User: Which surface of the human nephronectin MAM domain does this minibinder cover?

Target: HSCNFDHGLCGWIREKDNDLHWEPIRDPAGGQYLTVSAAKAPGGKAARLVLPLGRLMHSGDLCLSFRHKVTGLHSGTLQVFVRKHGAHGAALWGRNGGHGWRQTQITLRGADIKSVVFKGEKRRGHTGEIGLDDVSLKKGHCSE

Starting binder: LKSFNIFKVIEEQGLELIKHKISGGKIYLKLKFDGSYVEVRDNGDISIEEIEDMIEFAKEGAKKNPHFKKVIKDLKKLLKKKKQ

Predicted complex (target, then binder):
């Protein structure tokens, strides 16, 4: 399962009832990626992008791979969560600043994972960007 | 406003650092979680400010886990290279 966001969300779902939203944006280098909308209210606000997993995706370890950028030091964050039956998962990874794109790979323990979540948080007045692109979820450990 | 990075996650969740490799802007971590392992690989450009924040949280982790002393050493080496 992979998504470059050029032609839709590939089963990723923008969670409703969030103050911010993941929105497609054109990459000057070609194609599209997802960005988090600007915050309108004071304090930290969030947008969640969720991939529900089928039982077949839970048969073992999974490799989550994604490209990301977070600009505007200390004013925006990107986190990865898993959700399990009966409980919210803890964050497994996060980033809060920098410049430019990075690629992150996370080996997830596939048993009992209901969904994978990207959470973007921004504060009012923050001019930085949270970007997400080239998301894949494949069976097995991530390659070295 | 506090920084947020993978080392903050490790500290807050009480994850056990088993293995690390940090060189050339690439970060690999193997963490013990709920009797299993989680592996994280980050590649790409990393800012001086991000490295400084990672060192801060790794110092907190070093109070409980001596593996973080080696992590701090590698992060300081990366920081020195970025400042050249």

Model: It covers mostly strands and their adjoining loops. The binder's third strand pairs with the target backbone at Q103, Q105 and T107, while its first helix lies over target A90 to W93. All structures and effects on binding here are computed, not measured.

User: What does F4L do in the binder's opening loop?

Model: The prediction is essentially unchanged, so F4 stays. Leucine keeps phenylalanine's packing on target Q79 and G94 and its backbone bonds to N96, adding contact with T77 to no evident benefit.

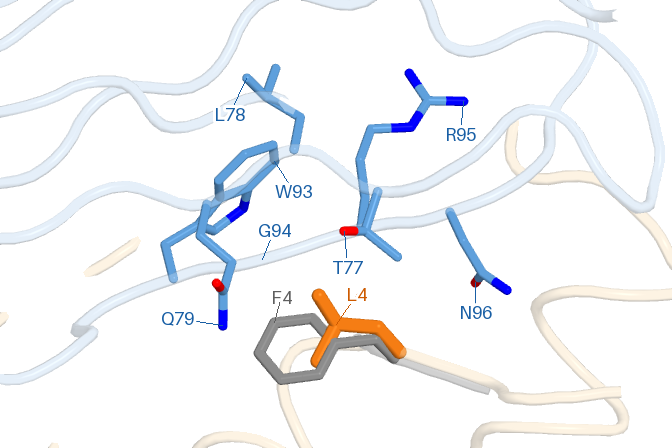
F4L near target T77, Q79, G94 and N96, with the old side chain gray, the new one orange and target residues blue. Here and below, any dashes link polar atoms that lie close in one sampled model; a bond that most other predictions lack is treated as absent in the text.

User: And F33W, in the second strand?

Model: This is favored by the calculation and becomes the running best. Phenylalanine only grazes target K84, whereas tryptophan rests against V82, K84 and L92. Its larger ring probably covers more of this largely nonpolar patch.

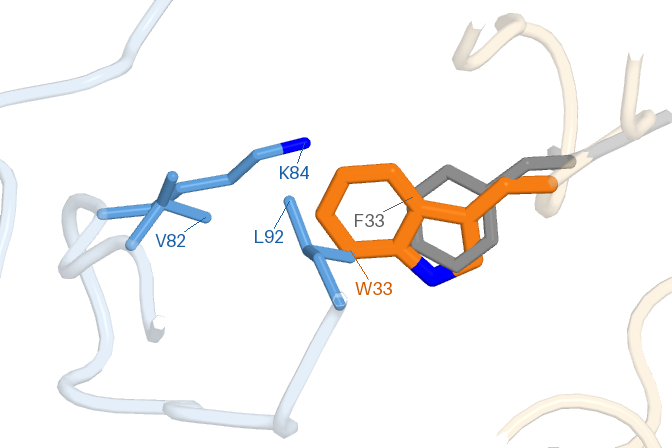
F33W beside target V82, K84 and L92.

User: What about N43Y, in the third strand?

Model: It comes out level and is not kept. Both residues pair with target Q103 through the backbone, and the ring's extra packing there seems to add little.

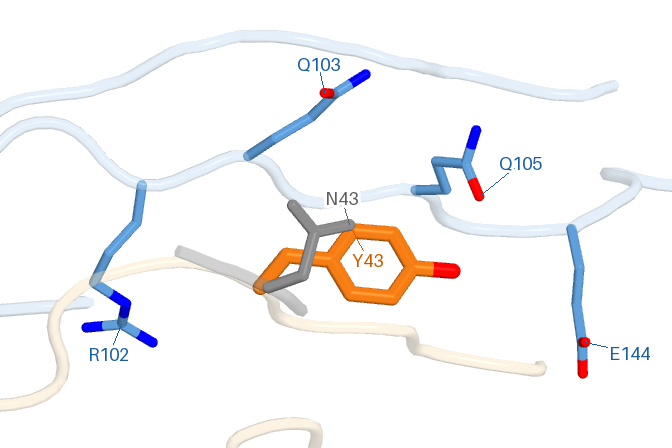
N43Y near target R102, Q103 and Q105.

User: How does the loop mutation S47Q fare?

Model: Predicted affinity hardly moves, so serine stays. Glutamine adds a hydrogen bond to target H99, which serine already touches, perhaps merely replacing a bond to water.

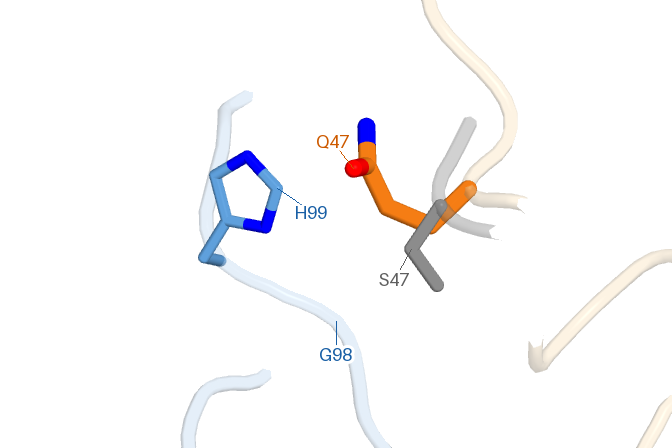
S47Q beside target G98 and H99.

User: And V40S, in the third strand?

Model: It is expected to reduce affinity and is dropped. Valine sits against target I106, while serine only brushes Q105 and I106, and binder F4 loses its bonds to target N96. A small polar group probably suits this hydrophobic spot poorly.

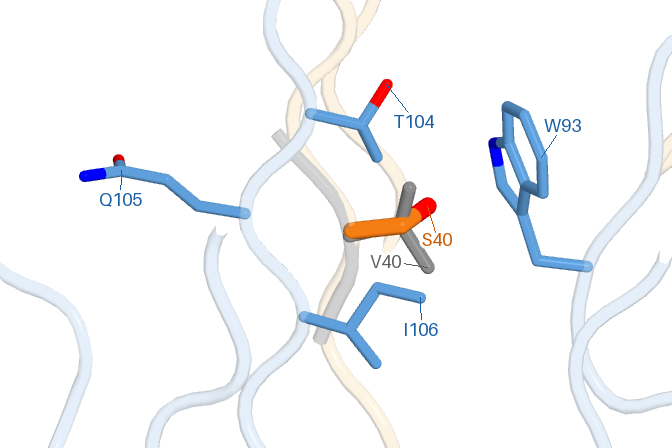
V40S near target Q105 and I106.

User: What about its neighbor, with R41Q?

Model: The calculation has no preference, so arginine remains. Glutamine keeps the backbone pairing with target Q105 but loses the hydrogen bond to the C142 backbone, suggesting that bond is dispensable.

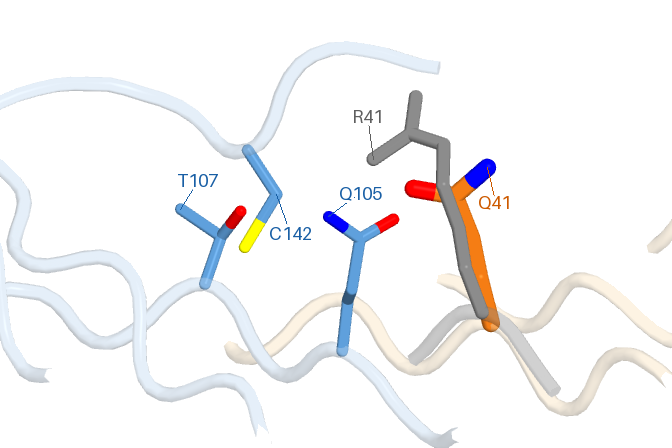
R41Q near target Q105, T107 and C142.

User: What does I46L do in the following loop?

Model: This design roughly ties in the prediction and is set aside. Leucine settles against target R102, which isoleucine scarcely reaches, but the closer fit brings no clear gain.

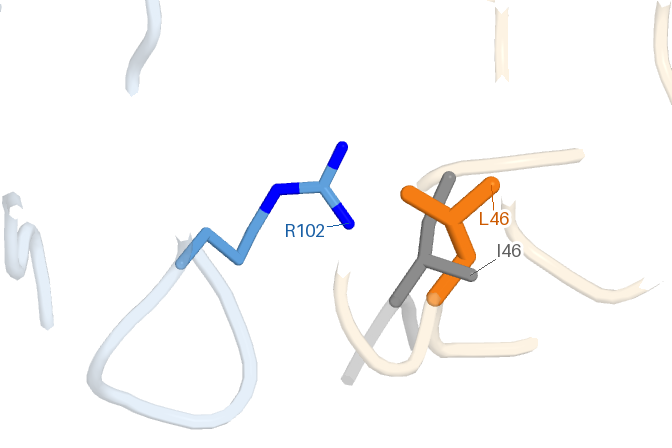
I46L beside target R102.

User: And W33Y?

Model: It comes out behind in the prediction, so tryptophan stays. Tyrosine holds on to target L92 but gives up V82 and K84, and the binder's first helix loses packing on target L92 and W93. A single ring seems too small to span the patch.

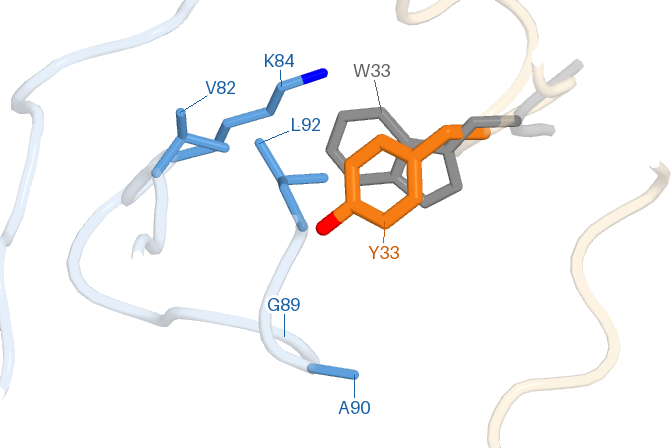
W33Y near target V82, K84 and L92.

User: What about W33E?

Model: The calculation strongly disfavors it, and it is discarded. No reliable binding arrangement emerges. Glutamate presumably cannot replace the ring's packing on target V82 and L92, even with the positive K84 nearby.

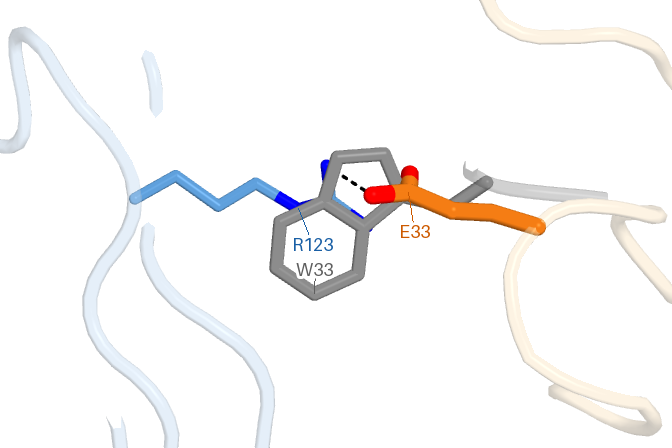
W33E and target R123, with the old binder laid onto the new pose.

User: How does R41Y compare?

Model: It is probably disfavored by the calculation, so arginine stays. Tyrosine keeps the backbone pairing with target Q105 and leans on Q105, C142 and E144. The hydrogen bond to C142 goes, but glutamine loses that harmlessly, so the contacts offer no clear explanation.

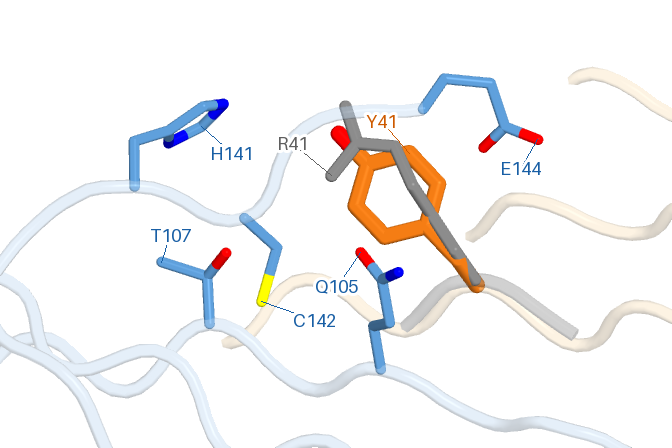
R41Y near target Q105, C142 and E144.

User: And Q13N, in the first helix?

Model: This is expected to enhance affinity and joins W33 in the running best. Glutamine only skims target A90 and A91, while asparagine nestles against both and hydrogen-bonds to the A91 backbone. The shorter side chain appears to position its amide better.

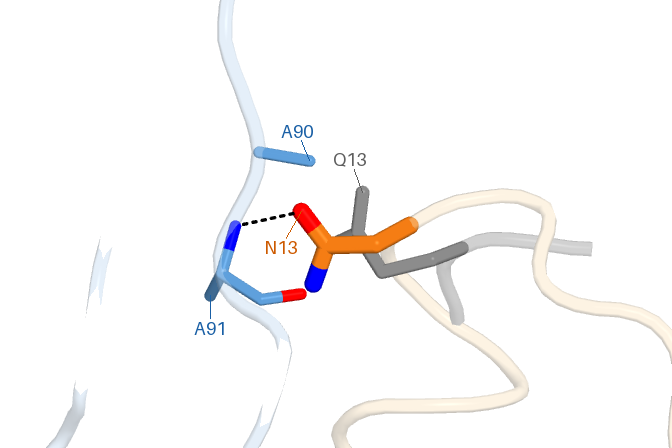
Q13N beside target A90 and A91.

User: What does E50K do in the second helix?

Model: It falls far behind in the prediction and is dropped. Glutamate forms a salt bridge with target R95 and lies against G97 and G98; with lysine, the binder cannot be placed reliably. Reversing the charge likely turns attraction into repulsion.

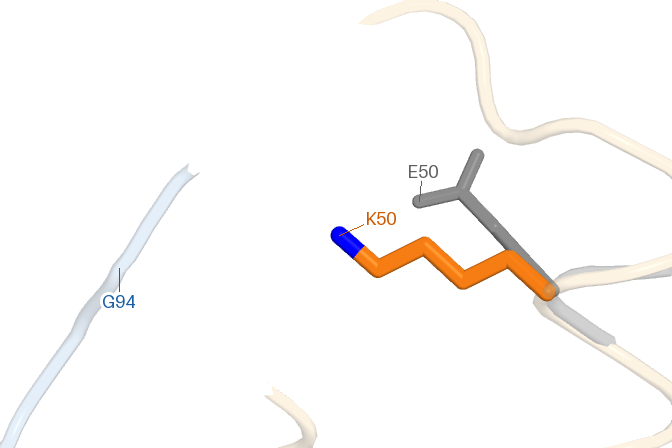
E50K and target G94, with the old binder superimposed on the new pose.

User: And K2E, in the opening loop?

Model: It comes out slightly ahead in the prediction and is carried forward. Lysine hardly reaches target N96, and glutamate has no consistent partner, so direct contacts do not explain the gain.

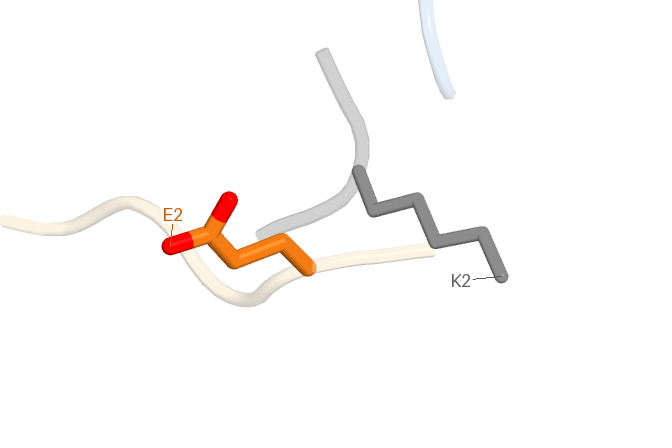
K2E, with the old binder overlaid on the new pose and no target residue close enough to draw.

User: What about S36L, in the third strand?

Model: The calculation favors it, making this the running best. Serine contacts only target R109, whereas leucine also reaches L108 and I113. Burying those hydrophobic side chains plausibly supplies the gain.

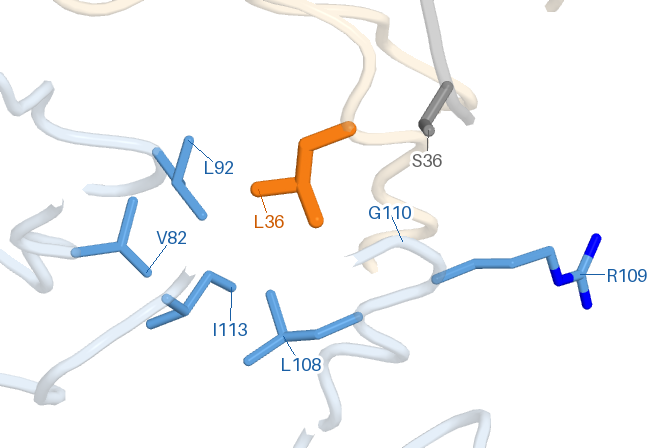
S36L near target L108, R109 and I113.

User: How does F4L fare in this design?

Model: Here it is expected to enhance affinity slightly, and it is kept. Like phenylalanine, leucine lies against target T77, Q79, G94 and R95 and pairs with the N96 backbone, though it no longer packs against N96. The contacts do not reveal why it helps, but its earlier neutral result suggests that small effects depend on the rest of the binder.

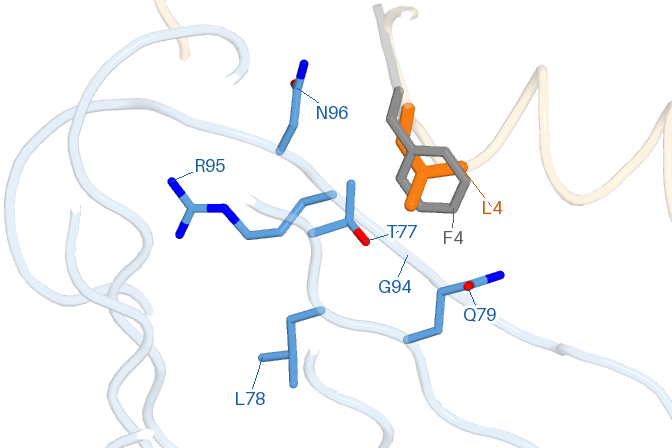
F4L near target T77, Q79, G94, R95 and N96.

User: And N43T?

Model: No real change is predicted, so asparagine stays. Threonine preserves the pairing with target Q103 and adds a hydrogen bond to its backbone. As with tyrosine, the side chain seems to matter little.

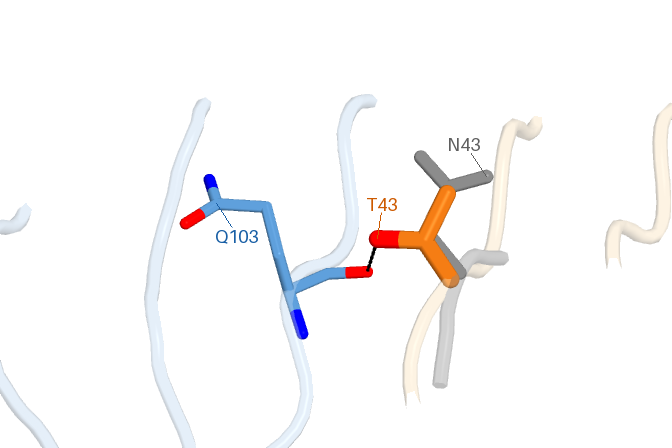
N43T beside target Q103.

User: What does L36M do?

Model: It draws level in the calculation, and leucine remains. Methionine keeps target L108 and I113 while trading R109 for A111, so either hydrophobic side chain appears to serve.

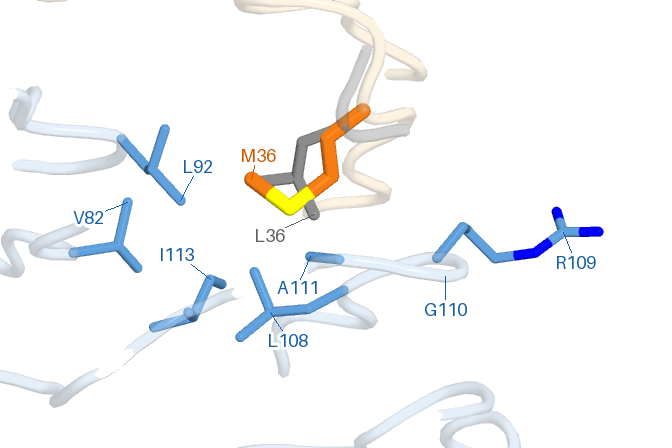
L36M near target L108, R109, A111 and I113.

User: And W33D?

Model: It is expected to reduce affinity sharply and is not kept. In the running best, tryptophan covers target V82, K84 and H88 to A90; aspartate yields no dependable model of the complex. As with glutamate, a charge probably cannot substitute for that broad ring.

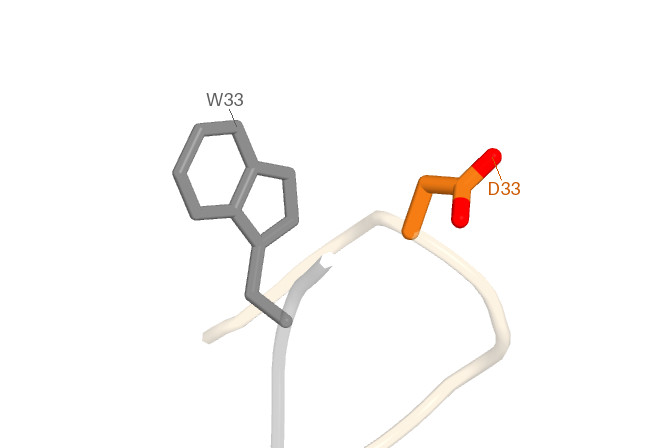
W33D, with the old binder overlaid on the new pose and no target residue close enough to draw.

User: Which design is best overall, and what does this target want?

Model: The best carries K2E, F4L, Q13N, F33W and S36L. It comes out far ahead of the start in the prediction, with a confidently modelled interface.

Final binder: LESLNIFKVIEENGLELIKHKISGGKIYLKLKWDGLYVEVRDNGDISIEEIEDMIEFAKEGAKKNPHFKKVIKDLKKLLKKKKQ

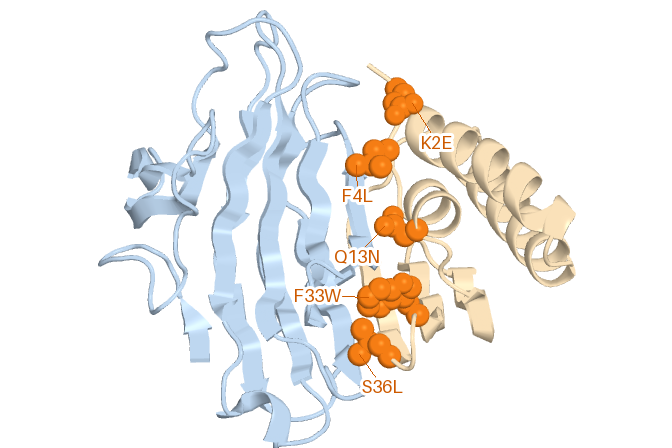
The final complex, with the target pale blue, the binder pale orange and side chains that differ from the start as orange spheres.

The predictions favor a paired strand flanked by hydrophobic packing. Binder positions 37, 39, 41 and 43 make backbone bonds with target R109, T107, Q105 and Q103. Around them, the preferred side chains are tryptophan at 33 against target V82 and K84, leucine or methionine at 36 against target L108 and I113, and valine over serine at 40. Leucine or phenylalanine suits binder position 4, with a slight edge for leucine in the later design.

Among polar residues, the predictions favor binder N13, which reaches the target A91 backbone, and E50, which pairs with target R95 or R102 depending on the model. Glutamate at binder position 2 gives a small, unexplained benefit.

They argue most strongly against an acidic residue at 33 or lysine at 50, and also against tyrosine at 33 and probably at 41. The extra contacts tried at binder positions 43, 46 and 47 bring no predicted gain.